# Editing a minibinder against Cmr5

The target is the type III-B CRISPR module-associated protein Cmr5 from Bacteroidota.

Target sequence: MKSIAQARAKFAWECASKYNSLETDSEEDKKRKKKAKDEYSAIVDKVPTYIKTNGLLNTLAFLYSKKGSGKNGEVLKNIREWLTHSEYGLLSLNPNTDEQLMTHLTTSATAKDLIQCTTEVLALFNWLRRFAKSE

Starting minibinder: KKKKLSKKKQKLADRLLKKAKKQLKKFKKAFKDFFADDDDDDLSEEEYDEMAREAFLLALRFDILILAEENGFDAEELEVVREIFKRALS

Predicted starting complex, target first:
């Protein structure tokens, strides 16, 4: 039987492994992918700590405010896509966009919803931090 | 169209606003610390402050919602509080 725990690890792997180099990549491509993975990893490493000290919404607002820079937008997208996962998602957004995520969490979500989302995001990042560092 | 808050609810909103103004200062610091290693941007201190303020206002909407839920604000009263905060912190 597949579980949410297995699905979470699989989702985290898919998010992080897109930056992994292949042996057949050119040296230029390997350098580019390494830079991208380092940028992604730097953000992913910070997210759990800032969630624990500043809360989920503040951390999402940080990423949203600079989503066009570096890998901030990609990390925000990863969080949104996991929270709206078709089988295990806690949220249903229409449209499924970063803007609607922030609107929903700030206007419609209950305190219980936010606690549940926070717990789930932290669980995701236990895997994501691991996979973002290793090749 | 302006709904008036009771004196009790107005005092609660005022206390949250006072707390929010202090929290904005902490939030600006945390925002800059979070992005301290972003060598690729050329944003000024003023641009960072504006980005942080906008992010704070977005997150603050949840704190206002919690205040309303805990203290029996109806939908019209919630909207009054949101307008007060938007004006005071913009």
């Amino acid at each position: 039987m597949k579980s949410i725990a297995q699905a979470r690890a699989k989702f985290a792997w898919e998010c992080a492994s897109k930056y992994n180099s292949l042996e057949t990549d050119s040296e230029e491509d390997k350098k580019r992918k390494k830079k991208a993975k380092d940028e992604y990893s730097a953000i992913v490493d910070k997210v759990p700590t800032y969630i624990k000290t500043n809360g989920l919404l503040n951390t999402l607002a940080f990423l949203y405010s600079k989503k066009g820079s570096g890998k901030n937008g990609e990390v925000l997208k990863n969080i949104r896509e996991w929270l709206t996962h078709s089988e295990y998602g806690l949220l249903s957004l229409n449209p499924n966009t970063d803007e609607q995520l922030m609107t929903h969490l700030t206007t419609s979500a209950t305190a219980k919803d936010l606690i549940q989302c926070t717990t789930e995001v932290l669980a995701l990042f236990n895997w994501l931090r691991r996979f973002a560092k290793s090749e | 169209k302006k709904k008036k808050l009771s004196k009790k609810k107005q005092k609660l909103a005022d206390r949250l606003l006072k707390k929010a103004k202090k929290q904005l200062k902490k939030f600006k610091k945390a925002f800059k610390d979070f992005f301290a290693d972003d060598d690729d941007d050329d944003l000024s201190e003023e641009e960072y402050d504006e980005m942080a303020r906008e992010a704070f206002l977005l997150a603050l909407r949840f704190d206002i919602l919690i205040l309303a839920e805990e203290n029996g604000f109806d939908a019209e009263e919630l909207e009054v509080v949101r307008e007060i905060f938007k004006r005071a912190l913009s």

All structures and outcomes here are a model's predictions, untested by experiment.

Step 1. Phe35Arg and Asp40Ser make the binder less likely to bind, by the model. In the binder's first helix, Phe35 rests against target Phe62 and Lys66, while loop residue Asp40 lies near the like-charged target Glu39. The variant has no reliable placement. Arginine may be unwelcome beside a lysine, but the edits cannot be judged separately.

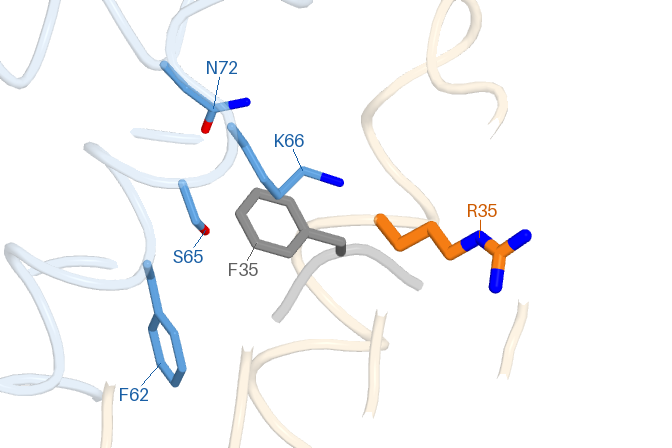
Phe35Arg near target Phe62, Ser65, Lys66 and Asn72, with the old side chain gray, the new one orange and target residues blue. Throughout, dashed lines are the polar contacts of just the one model drawn; the text follows the consensus of the predictions, so the two can differ.

Step 2. With Arg61Tyr and Ile66Val, the predicted chance of binding falls. Both sit in the binder's second helix, where Arg61 lies against target Thr106 and Ile66 grazes target Ala111. The model cannot place this variant with confidence, so either the rigid tyrosine or the shorter valine could be responsible.

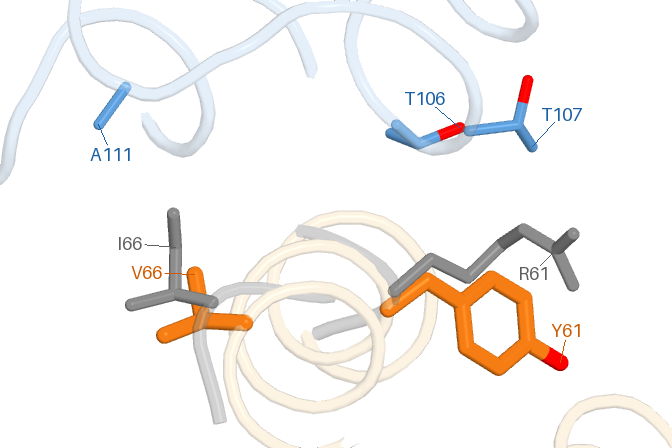
Arg61Tyr and Ile66Val with target Thr106, Thr107 and Ala111.

Step 3. Phe27Leu, Asp37Gln and Leu43Tyr together make predicted binding less likely. Binder Phe27 covers target Asn58 and Phe62, Asp37 forms a salt bridge with target Lys46, and Leu43 brushes target Lys66. Giving up both an aromatic ring and a charge pair may explain why no dependable complex emerges.

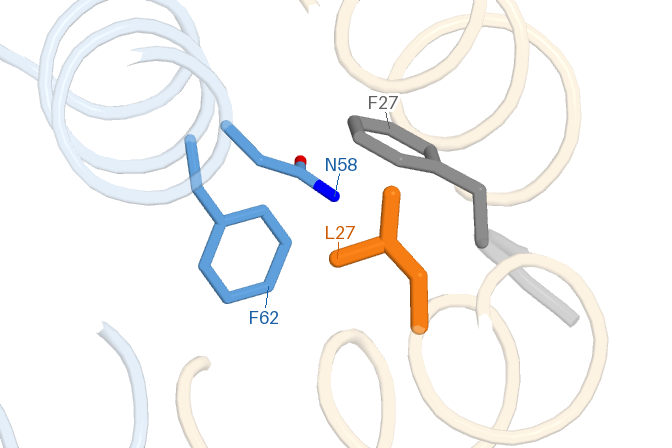
Phe27Leu beside target Asn58 and Phe62.

Step 4. Asp33Ala is less likely to bind than the parent sequence, by the model. Binder Asp33, in the first helix, makes only glancing contact with target Tyr50, yet the alanine variant's position is uncertain. The contacts do not explain this loss.

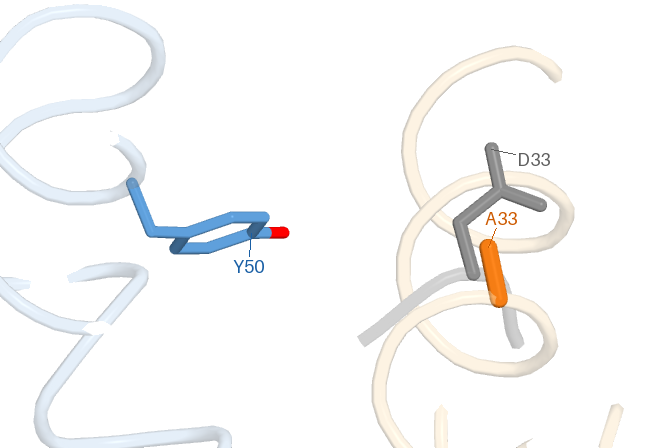
Asp33Ala beside target Tyr50.

Step 5. For Ala30Gly with Glu69His, the model rates binding less likely. Binder Ala30 sets its methyl group against target Phe62, whereas Glu69 has no lasting target contact. Glycine removes that methyl and tends to loosen helices, a plausible but unisolated cause of the uncertain docking.

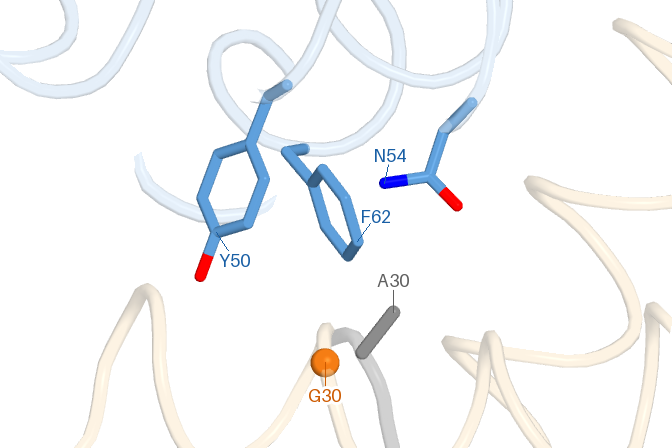
Ala30Gly near target Tyr50, Asn54 and Phe62.

Step 6. Phe35Leu lowers the modelled likelihood of binding. Leucine keeps the binder position hydrophobic, but the model finds no convincing arrangement for the complex. Hydrophobicity alone seems insufficient here, and a flat ring may fit better against target Phe62 and Lys66.

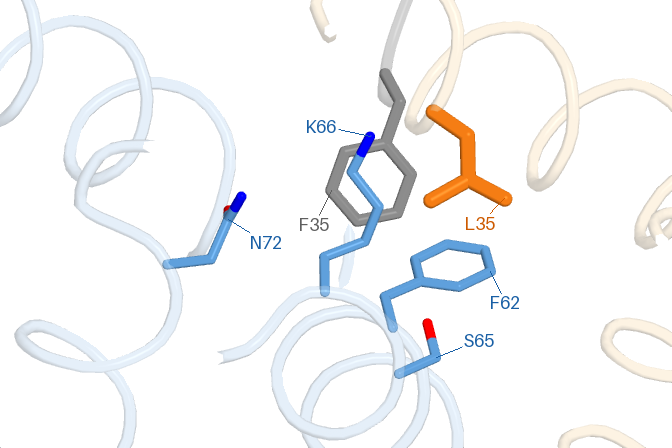
Phe35Leu with target Phe62, Ser65, Lys66 and Asn72.

Step 7. Phe27Leu paired with Leu65Phe is predicted to be less likely to bind. The binder again loses its ring against target Asn58 and Phe62, while Leu65, which leans on target Thr107, grows bulkier. No trustworthy pose results. Phe27Leu also appears in step 3, which casts suspicion on it without isolating it.

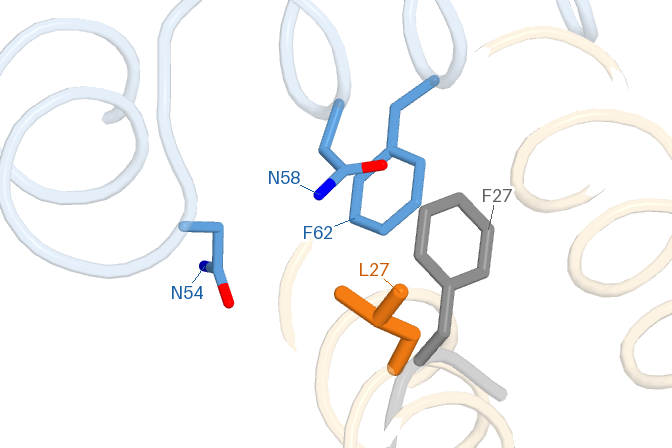
Phe27Leu near target Asn54, Asn58 and Phe62.

Step 8. Phe35Gln leaves the binder less likely to bind in the prediction. Glutamine offers hydrogen bonding in place of the ring against target Phe62 and Lys66, but the binder finds no settled position. A flexible polar chain apparently cannot replace that packing.

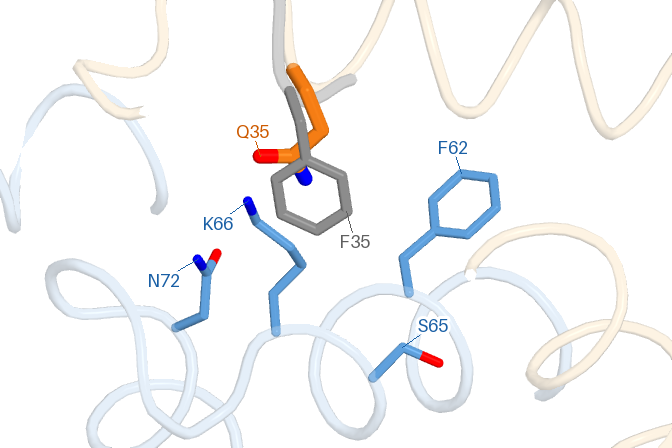
Phe35Gln among target Phe62, Ser65, Lys66 and Asn72.

Step 9. Phe35His makes the binder more likely to bind, by the model. Histidine keeps the packing against target Lys66 and trades side-chain packing on target Phe62 for a hydrogen bond to its backbone. Unlike arginine, leucine or glutamine, it combines an aromatic ring with a hydrogen-bond donor, which probably suits this spot. His35 enters the parent sequence.

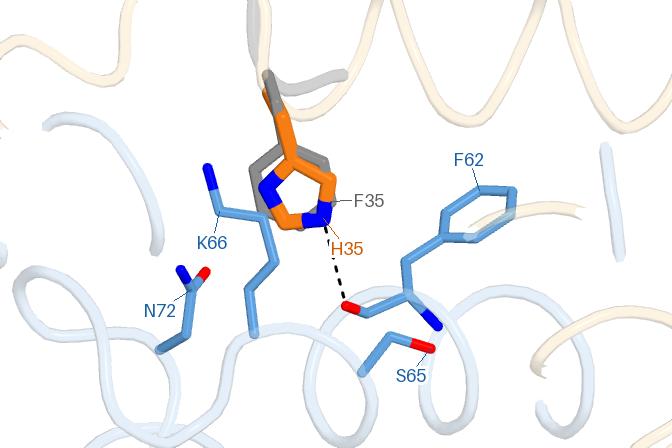
Phe35His with target Phe62, Ser65, Lys66 and Asn72.

Step 10. Phe31Leu sharply reduces the predicted chance of binding. Binder Phe31 presses on target Phe62 and Ser65, and with leucine the model cannot reliably seat the binder. The smaller, branched side chain probably fails to cover the same surface.

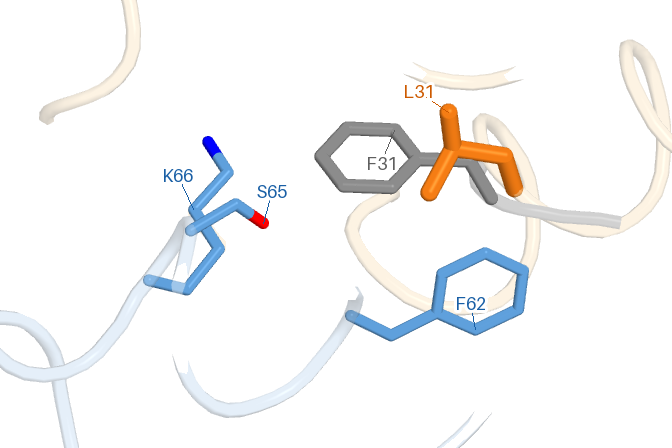
Phe31Leu beside target Phe62, Ser65 and Lys66.

Step 11. With Asp41Tyr, the model finds binding far less likely. Asp41, in the binder's acidic loop, forms a salt bridge with target Lys66, and the variant has no clear binding position. Tyrosine removes the charge and adds bulk, either of which could matter.

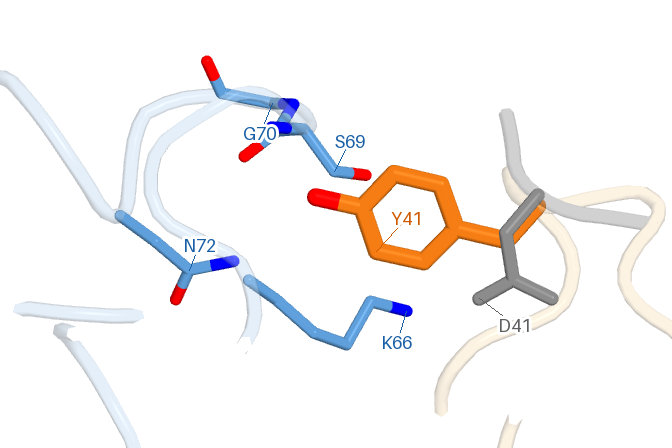
Asp41Tyr, laid onto the earlier design's pose, near target Lys66, Ser69, Gly70 and Asn72.

Step 12. Ala30Ser, Asp38Gln and Arg61Thr yield a design much less likely to bind, by the model. In the parent sequence, Ala30 touches target Phe62 and Arg61 touches target Thr106. Asp38 makes a salt bridge to target Lys66 and a hydrogen bond to target Ser69. The variant's placement is unresolved; the lost charge pair is one possible cause among several.

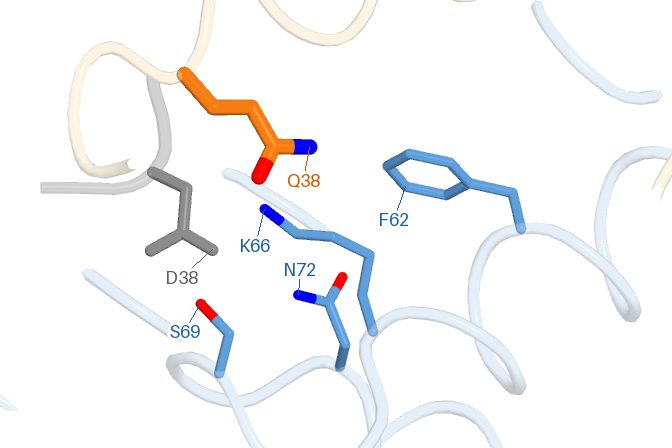
Asp38Gln near target Phe62, Lys66, Ser69 and Asn72.

Step 13. Phe62Met makes predicted binding less likely. The binder's own Phe62, in its second helix, nestles among target Leu57, Thr110, Ala111 and Leu114. Methionine still reaches both leucines but loses Thr110 and Ala111, suggesting that the broad ring fills this hydrophobic patch more fully.

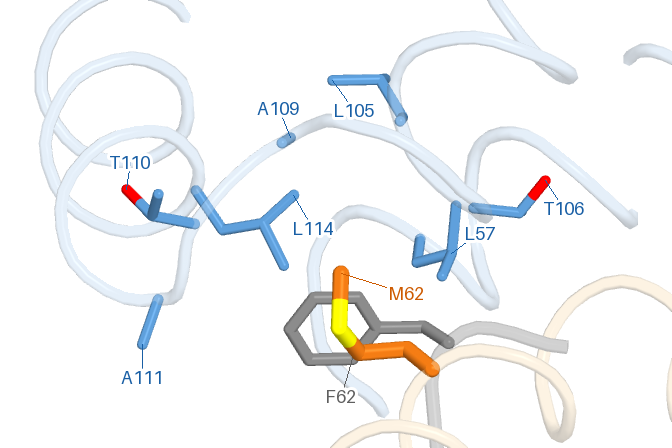
Binder edit Phe62Met among target Leu57, Thr110, Ala111 and Leu114.

Step 14. His35Met with Asp40Gln is far less likely to bind, according to the model. Methionine cannot reproduce binder His35's hydrogen bond to the backbone of target Phe62, and Asp40, which now hydrogen-bonds to target Ser69, is also replaced. The complex becomes ill-defined. This fits a preference for a ring at position 35, though both edits may contribute.

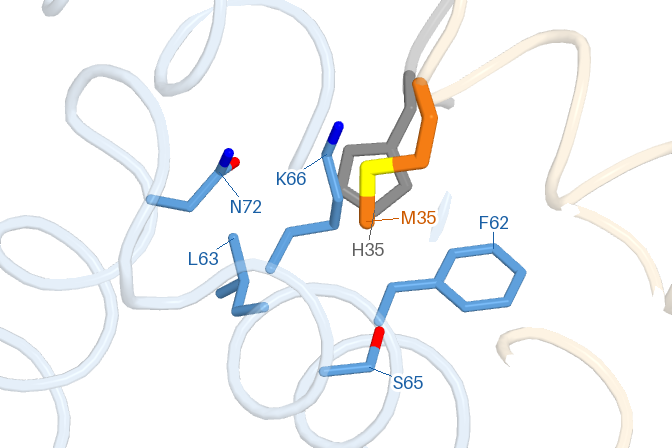
His35Met with target Phe62, Leu63, Ser65, Lys66 and Asn72.

Step 15. Ala30Leu and Phe62Tyr bring a large drop in the modelled likelihood of binding. Leucine may crowd target Phe62, where binder Ala30 fits, and tyrosine may push a hydroxyl into the patch around target Leu57 and Leu114. Without a credible pose or separate variants, both explanations remain guesses.

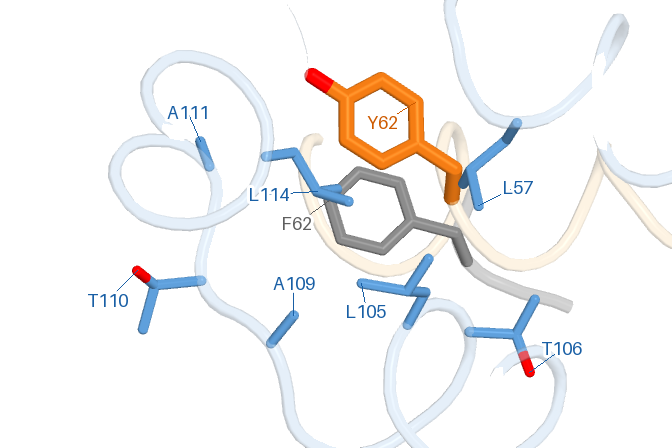
Binder edit Phe62Tyr among target Leu57, Thr110, Ala111 and Leu114.

Step 16. Tyr48Trp raises the predicted chance of binding. In the binder's second helix, Tyr48 hydrogen-bonds to target Lys66, whereas tryptophan only skims that residue. The larger ring may suit the lysine's hydrocarbon stem, but so light a contact does not clearly explain the gain. Trp48 is carried forward.

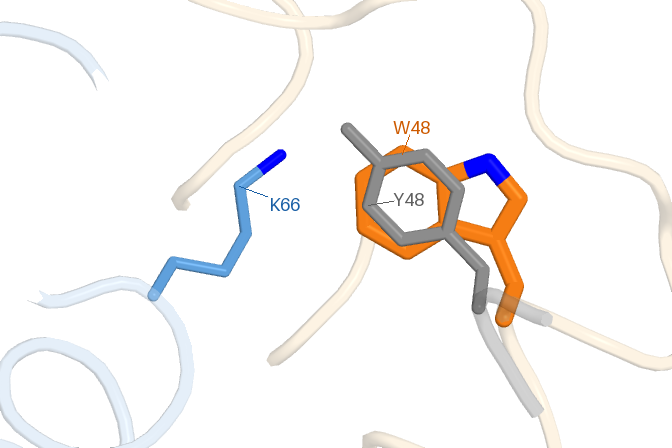
Tyr48Trp beside target Lys66.

Step 17. With Leu65His and Arg87Glu, the binder is far more likely to bind, by the model. Binder His65 keeps leucine's contact with target Thr107 and adds hydrogen bonds to the backbone of target Thr107 and Ala109, which leucine's side chain cannot make. Position 87, in the binder's third helix, has no persistent target contact before or after. Histidine is the more visible explanation, but it is not tested alone. Both edits join the parent sequence.

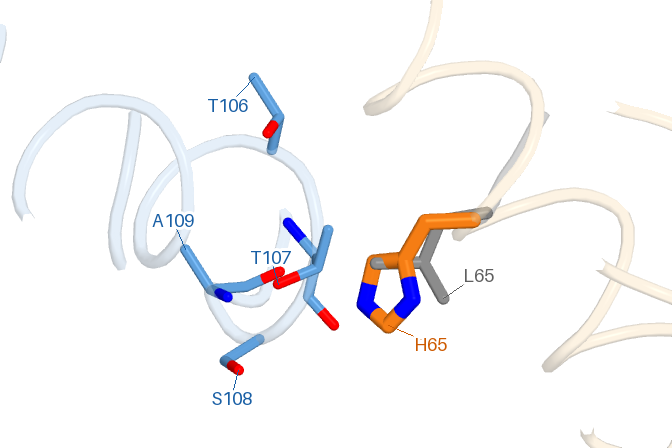
Leu65His with target Thr106, Thr107, Ser108 and Ala109.

Step 18. Asp40Ser, Ile66Lys and Ile84Gln make the design more likely to bind in the prediction. Binder Asp40 loses a faint contact with target Ser69, Ile66 loses faint ones with target Ala109 and Ala111, and position 84 still makes no steady contact. His65's backbone hydrogen bonds also disappear, so the contacts do not account for the improvement. All three edits are kept. Asp40Ser's presence here points tentatively to Phe35Arg as the problem in step 1.

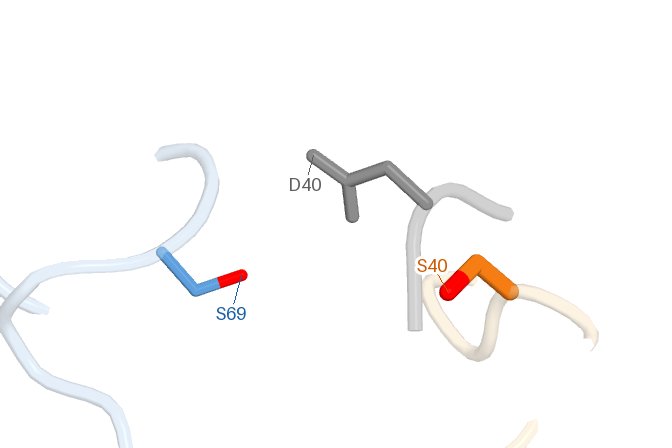
Asp40Ser beside target Ser69.

The best design overall carries Phe35His, Asp40Ser, Tyr48Trp, Leu65His, Ile66Lys, Ile84Gln and Arg87Glu. The model is confident in its interface and rates it far more likely to bind than the starting design.

Final sequence: KKKKLSKKKQKLADRLLKKAKKQLKKFKKAFKDFHADDDSDDLSEEEWDEMAREAFLLALRFDIHKLAEENGFDAEELEVVREQFKEALS

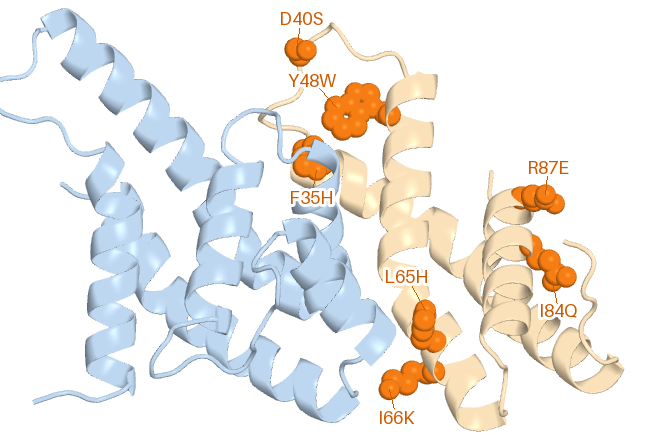
The final complex, with the target pale blue, the binder pale orange and side chains that differ from the start as orange spheres.

Against Cmr5, the predictions favor aromatic packing from two binder helices. In the first, Phe27, Phe31 and Phe34 gather around target Phe62 along with the small Ala30, and Phe34 also reaches target Lys46, Val47, Tyr50 and Leu63. In the second, binder Phe62 meets target Leu57, Thr106, Thr110 and Leu114, supported by Ala55 on target Ala61, Leu58 on target Tyr64 and Met102, and Arg61 on target Thr106. Phe34, Ala55 and Leu58 are never edited, so their preferences are untested.

Near target Lys66, the model prefers histidine at binder position 35, offering both a ring and a backbone hydrogen bond, and tryptophan at 48, with Met51 also packing on the lysine. Histidine at 65 appears to suit target Thr107, although its hydrogen bonds do not persist.

The predictions argue against non-aromatic replacements at binder positions 31, 35 and 62, and against Asp33Ala and Asp41Tyr, even though Asp41's salt bridge is not among the final contacts. Changes to Phe27, Ala30, Asp37, Asp38 and Arg61 also call for caution, on the weaker evidence of combined edits.